The target is an IclR-ED domain-containing protein from an unclassified Bradyrhizobium, and the sequence used here may be just one domain of it. The site combines a helical surface, a β-strand and a loop near the C-terminus. The binder is a nanobody.

Target sequence: MKWIQHVAEGLEMPVNAAASGKAIMAYQSKELISEALSQDLPKPTNLSQTSRRWIEKEFATVREQGYATCVGEIYEGSAAIACPIMLPEGSVLYSVAISGPQERVMDKKMPQRLQILRDTAAALGKALSLGASIRSRH

Starting nanobody: QVQLVESGGGLVQPGGSLRLSCAASRSILDMLLIGWYRQAPGKERESVASHISGLPTEYADSVKGRFTISRDNAKNTVYLQMNSLKPEDTAVYYCTTIGREPLQMSWGQGTQVTVSS

Predicted structure:
């Protein structure tokens, strides 16, 4: 299915733990979310969440605030912030992320970096609507 | 991850020129986006120049005609040529890139540009 190929990187990451995966998955249909969460969810660290109820609440937070976070859920000591790249019709096939050591990603400048990331995600969404190619070959 | 290191900032008089450099830790050949942001004291960060692959380069209205983004793929370096500098251009300038796989934004620590006598 071409849609799955377009989001394969985000869907190949643990959708319950990776910021990039959360940012894409939160905007999918209830059926696709339910199917993804019905699989055995990875627990890369003790901080990773595998409760479907908790993860669905986190996805609701992502939709409300417009970004996803991962703090220590993939690798202890690392963090990521991801923004959905939203098409004009509201669909989300990609996300753009900032990642690195937790103390650098989640420092006092994080709100400023998030603002840049949001603006960039919006610009990329517009670029897609104008026919730009975001990814290289699938 | 791509690490970015900006350089070339400094103190310059109004009307002067500077060329900022941004050295990348890996190839920039296939980057989806290269760009420059700046942040003046007490202001929000703003995009100065942004190039998304396959689209025309976008410049902030305040710098259009005076600033030019460019790159040297062999050196993995992005540049910002800044001409006709004004006191209003005083800011910390940050280089940014977005790779394609993964779609990940990288930025540097910034370089200070001060336009004053």
């Amino acid at each position: 299915m071409k849609w799955i190929q377009h989001v394969a990187e985000g869907l190949e990451m643990p959708v319950n733990a990776a910021a990039s995966g959360k940012a894409i998955m939160a905007y999918q249909s209830k059926e696709l979310i339910s199917e993804a969460l019905s699989q055995d969810l990875p627990k890369p660290t003790n901080l990773s969440q595998t409760s479907r109820r908790w993860i669905e609440k986190e996805f609701a937070t992502v939709r409300e605030q417009g970004y996803a976070t991962c703090v220590g859920e993939i690798y202890e000591g690392s963090a990521a912030i991801a923004c959905p790249i939203m098409l004009p019709e509201g669909s989300v096939l990609y996300s753009v992320a900032i990642s690195g050591p937790q103390e650098r990603v989640m420092d006092k400048k994080m709100p400023q970096r998030l603002q840049i990331l949001r603006d960039t995600a919006a610009a990329l969404g517009k670029a897609l609507s104008l026919g730009a190619s975001i990814r290289s070959r699938h | 991850q791509v690490q970015l290191v900006e350089s070339g900032g400094g103190l310059v008089q109004p009307g002067g020129s500077l060329r900022l450099s941004c050295a990348a830790s890996r190839s920039i050949l296939d980057m989806l986006l290269i760009g420059w942001y700046r942040q003046a004291p007490g202001k929000e960060r703003e995009s100065v120049a942004s190039h998304i692959s396959g689209l025309p380069t976008e410049y902030a209205d305040s710098v259009k005609g005076r600033f030019t983004i460019s790159r040297d793929n062999a050196k993995n370096t992005v540049y910002l040529q800044m001409n006709s500098l004004k006191p209003e251009d005083t800011a910390v300038y940050y280089c940014t890139t977005i790779g394609r796989e993964p779609l990940q934004m990288s930025w540097g620590q910034g370089t200070q540009v001060t336009v004053s006598s």

All structures here are computed, and the effect of each swap is inferred from those models, not measured. Residues are numbered sequentially along each chain, not by an antibody scheme. Swaps are always in the binder, and each step is compared with the working design, the best one so far.

## Step 1: M105W

What's the verdict on M105W? Very unfavourable, with much weaker predicted binding. Binder M105, in CDR3, lies against target I98, I116, L117 and T120, and forms a backbone hydrogen bond with target A97. With tryptophan, the model finds no reliable placement for the nanobody. A flexible methionine probably fits between strand and helix where a broad, rigid ring cannot.

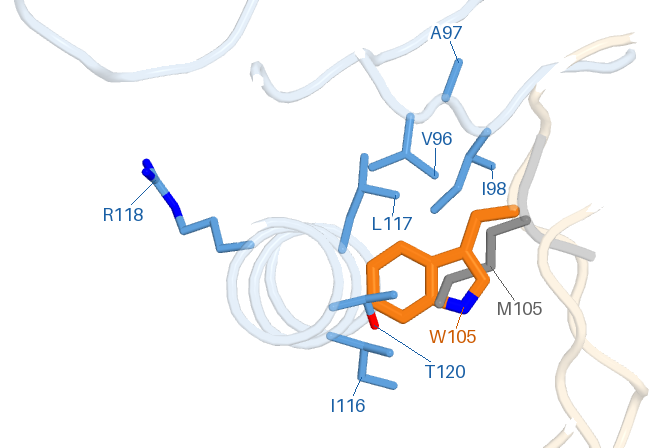
M105W laid onto the earlier design's pose near target I98, I116, L117 and T120, with the old side chain gray, the new one orange and target residues blue. Each close-up shows one of several predicted models, with close polar atoms joined by dashes; the description keeps to bonds found in a majority of the models.

## Step 2: L33H

Is L33H a neutral change for predicted binding? No, it's beneficial. The leucine in CDR1 only grazes target T120, whereas histidine rests against it. A flat, partly polar ring may be a better partner for threonine, which has both a methyl and a hydroxyl group. H33 joins the working design.

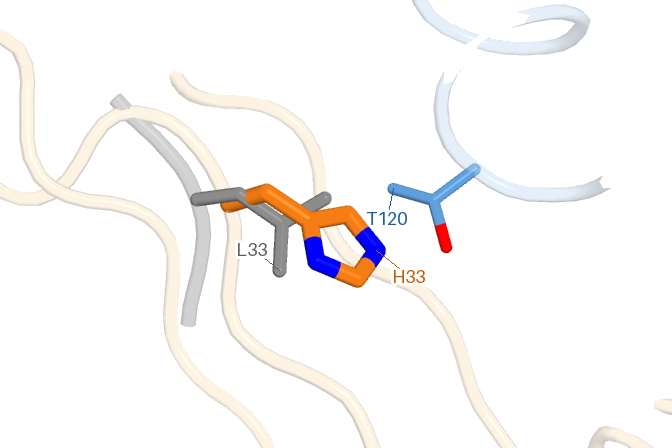
L33H and target T120.

## Step 3: I52T, L103E, M105I

Is predicted binding enhanced by I52T, L103E and M105I together? No, it is greatly diminished, and the complex becomes uncertain. Binder I52, in CDR2, covers target A123, L124 and A127. Binder L103, in CDR3, meets target Y94, S95, V96 and I134, with a backbone hydrogen bond to A97. The swaps put a hydroxyl and a charge at these largely nonpolar contacts and a branched side chain in place of M105. Any of them could be responsible.

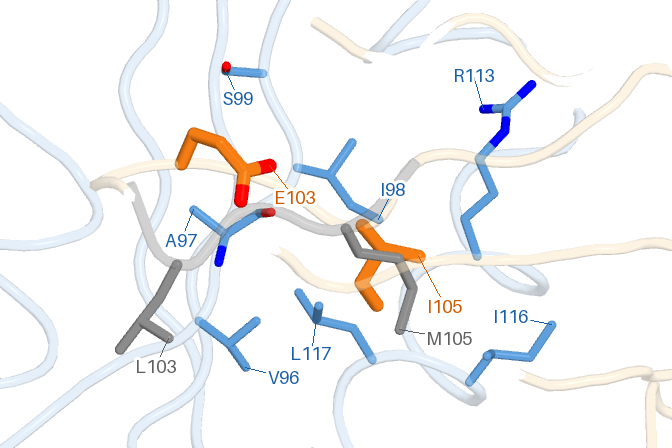
M105I and L103E laid onto the earlier design's pose, near target V96, A97, I98 and I116.

## Step 4: R100Y

Is R100Y predicted to bind better, worse or the same? Worse. Binder R100, in CDR3, hydrogen-bonds to the backbone of target S133 and I134. Tyrosine instead leans on target I134, R135 and R137, without those bonds. Arginine's several hydrogen-bond donors seem to suit this loop better than an aromatic ring does.

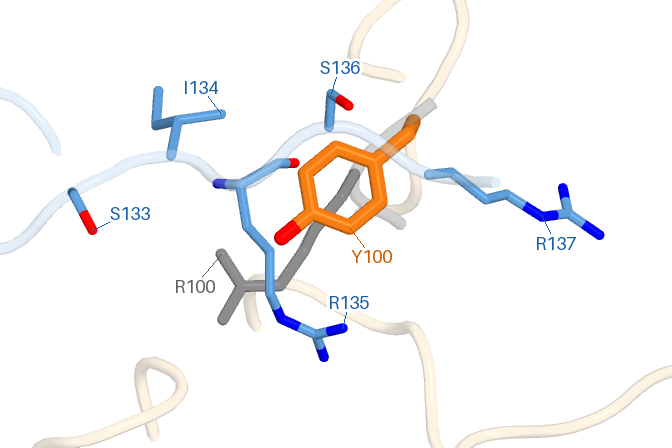
R100Y beside target residues S133 to R137.

## Step 5: E101F

What does E101F do to predicted binding? Weakens. Binder E101, in CDR3, just brushes target S136 and H138, and phenylalanine brushes only S136. Such faint contacts explain little, though the swap may leave a hydrophobic ring exposed with nothing gained in return.

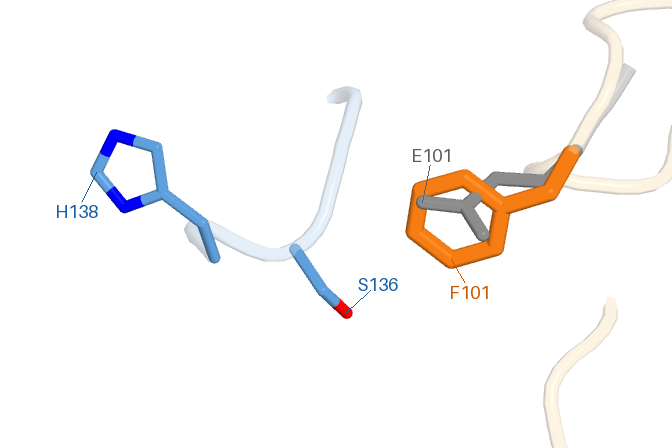
E101F with target S136 and H138.

## Step 6: S53R

How does S53R fare? Very unfavourably, with far weaker modelled binding. Neither side chain at this CDR2 position keeps a steady contact with the target. Elsewhere, binder R100 loses its hydrogen bond to target S133, and binder L103 loses touch with target I134. The effect therefore looks indirect, perhaps a shift in how the binder's loops sit.

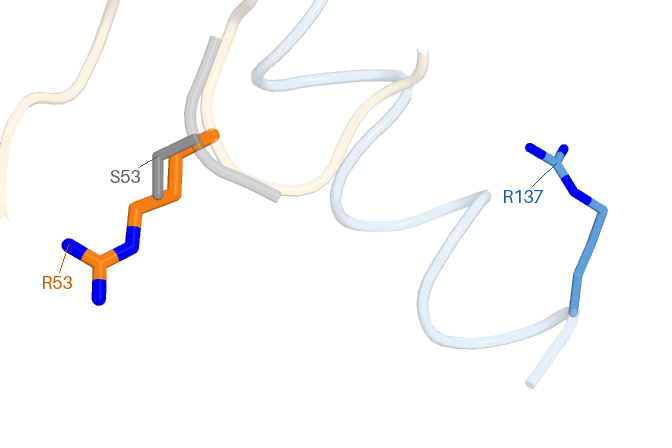
S53R and target R137.

## Step 7: L103N

Does L103N leave predicted binding unchanged? No, it's highly detrimental, and no dependable pose emerges. Asparagine is close to leucine in size, but brings a polar amide to the spot among target Y94, V96 and I134. This single swap suggests that the patch needs a hydrophobic partner.

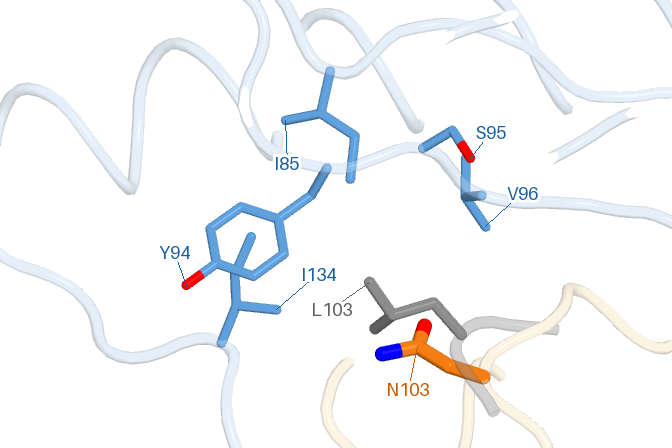
L103N laid onto the earlier design's pose, among target I85, Y94, S95, V96 and I134.

## Step 8: S53P

Does S53P enhance expected binding? No, it diminishes it. Proline, like serine, has no lasting contact with the target, and the one gain, framework R45 against target Q112, does not explain a decline. With both arginine and proline scoring below it, serine may be helping CDR2 keep its shape.

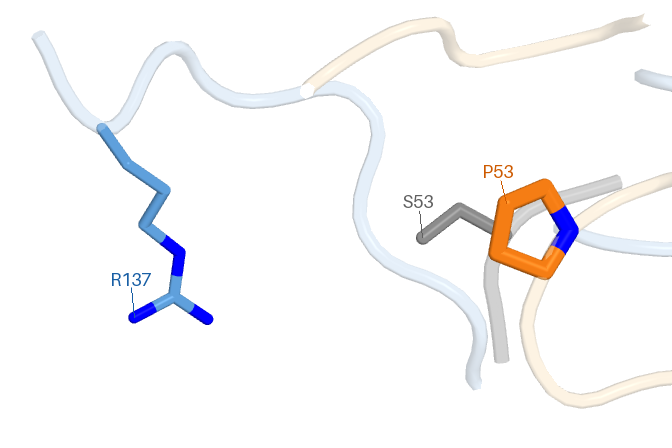
S53P and target R137.

## Step 9: I52V, R100Y, L103I

With I52V, R100Y and L103I, is predicted binding better, worse or the same? Much worse, with no trustworthy pose. Valine shortens the side chain facing target A123, L124 and A127, and isoleucine moves the branch point beside target Y94 and I134. R100Y alone costs less, so one or both of these modest-looking swaps probably add to the loss.

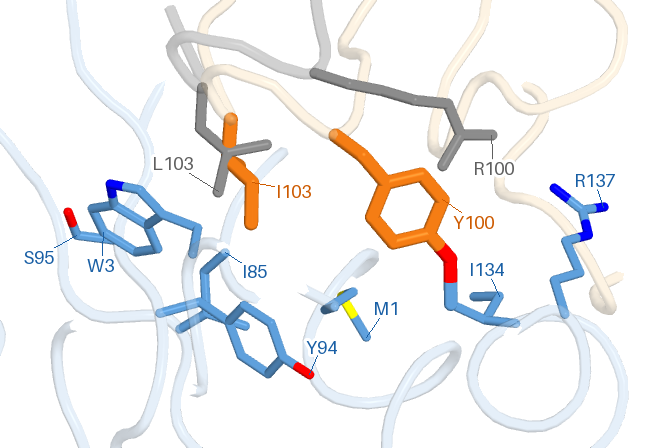
L103I and R100Y, with target residues including Y94, S95, I134 and R137.

## Step 10: D30A, L55V, R100L

What is the predicted consequence of D30A, L55V and R100L? A steep decline, leaving the binder's position unresolved. Binder D30, in CDR1, has no steady target contact, while L55, in CDR2, rests on target A127. Valine has less reach, and leucine at 100 cannot supply arginine's side-chain hydrogen bonds. The three effects cannot be separated.

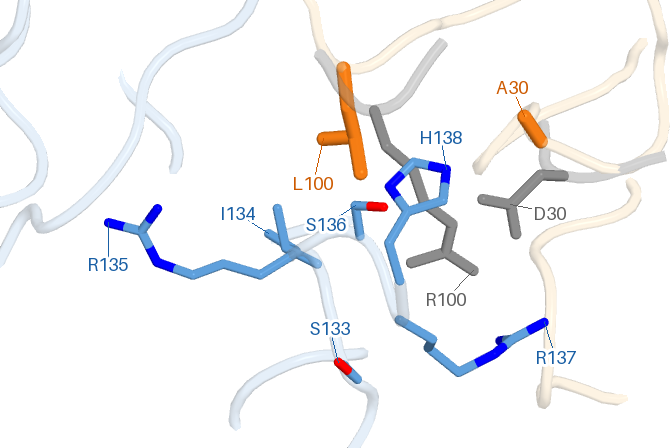
R100L and D30A laid onto the earlier design's pose, near target residues S133 to H138.

## Step 11: L55F, I98V, E101S

What's the verdict on L55F, I98V and E101S? Favourable: predicted binding improves. Where binder L55 meets only target A127, phenylalanine also reaches L130 and A132. Binder V98, in CDR3, keeps isoleucine's contact with target V96 but gives up T120, and S101 drops glutamate's faint contacts. The wider hydrophobic coverage by F55 is a plausible cause, but no variant tests it alone. All three swaps enter the working design.

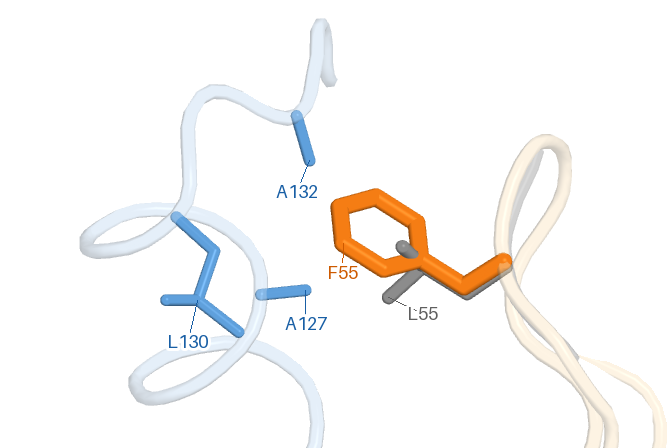
L55F with target A127, L130 and A132.

## Step 12: I52L, S101R, L103Y

Are I52L, S101R and L103Y neutral for modelled binding? No, together they're strongly detrimental, and the model cannot settle on a complex. Leucine reshapes the contact with target A123, L124 and A127, and arginine adds charge where serine has no steady partner. Tyrosine may crowd the space L103 fills by target Y94, S95 and I134, though no one swap can be singled out.

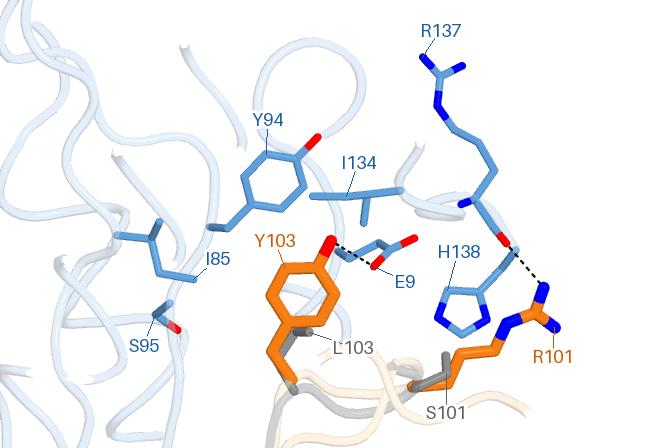
L103Y and S101R, with target residues including Y94, I134, R137 and H138.

## Step 13: L32N

Is predicted binding enhanced by L32N? No, diminished. Binder L32, in CDR1, nestles against target L124 and I134. Asparagine instead touches target R135 and hydrogen-bonds to its backbone. Binder R100 and S101 gain contacts with target R135 and R137 respectively, but R100 loses its bond to S133. The new contacts apparently fail to make up for that bond and the lost hydrophobic packing.

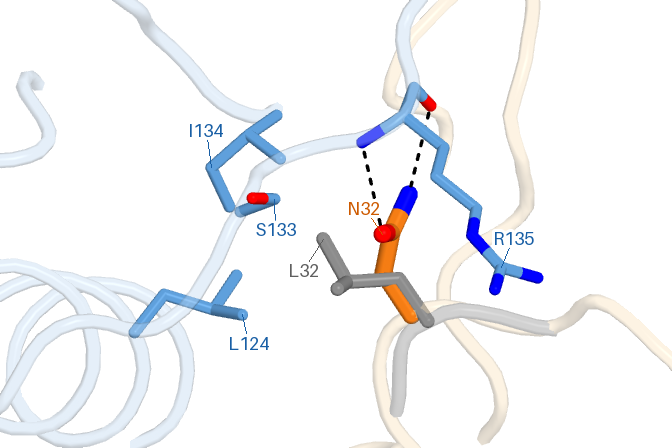
L32N with target L124, S133, I134 and R135.

## Step 14: F55L, R100L, M105R

Do F55L, R100L and M105R make predicted binding better, worse or the same? Far worse, with no convincing pose. The swaps remove the ring over target A127, L130 and A132, take away the arginine bonded to the target loop, and put a charge at the hydrophobic patch around target I98 and L117. Each is a plausible contributor.

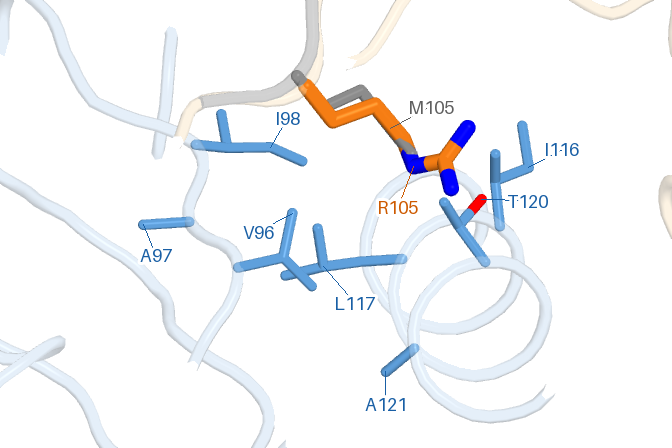
M105R laid onto the earlier design's pose, near target I98, I116, L117 and T120.

## Step 15: V98M

What does V98M do to expected binding? It falls sharply, and the nanobody's placement becomes unreliable. Binder V98 sits against target V96, as isoleucine does in the earlier designs. Both are compact and β-branched, so the longer, unbranched methionine may fit poorly or give CDR3 less support.

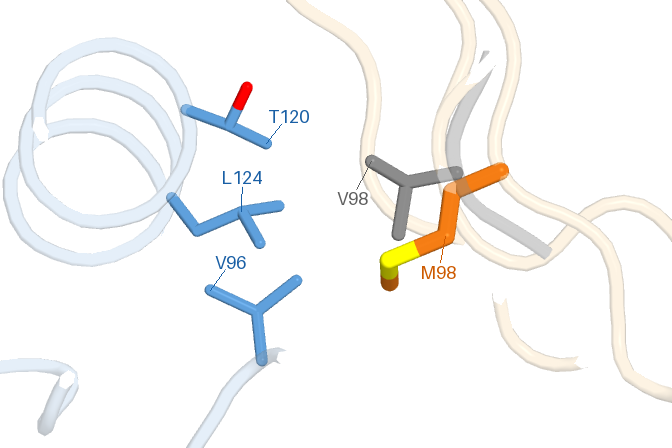
V98M near target V96, T120 and L124.

## What this target wants

The best design carries L33H, L55F, I98V and E101S. Its modelled interface is confident, and its predicted binding is far better than that of the starting nanobody.

Final nanobody: QVQLVESGGGLVQPGGSLRLSCAASRSILDMLHIGWYRQAPGKERESVASHISGFPTEYADSVKGRFTISRDNAKNTVYLQMNSLKPEDTAVYYCTTVGRSPLQMSWGQGTQVTVSS

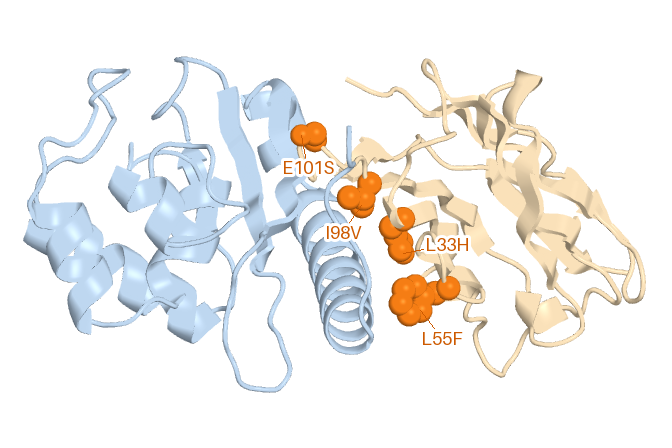
The whole final complex, with the target pale blue, the binder pale orange and side chains that differ from the start as orange spheres.

The predictions favour a CDR3 that runs along the target strand, with binder L103 and M105 both making backbone hydrogen bonds to target A97, and Q104 bonding to target S99. Around this core they favour closely fitted hydrophobic side chains: leucine at 103, flexible methionine at 105, and valine or isoleucine at 98.

On the target's helical surface, the preferred binder residues are L32 against L124 and loop residue I134, H33 against T120, and I52 and F55 around A127. The evidence for those last two comes only from combined swaps. Binder R100 holds the target loop by its backbone. Framework Y37, Q39, R45 and W107 add contacts, though none is varied here.

The predictions argue against polar replacements at binder 32 and 103, bulky rings at 100, 101 and 105, and methionine at 98. They also favour keeping S53, even though it makes no steady contact with the target.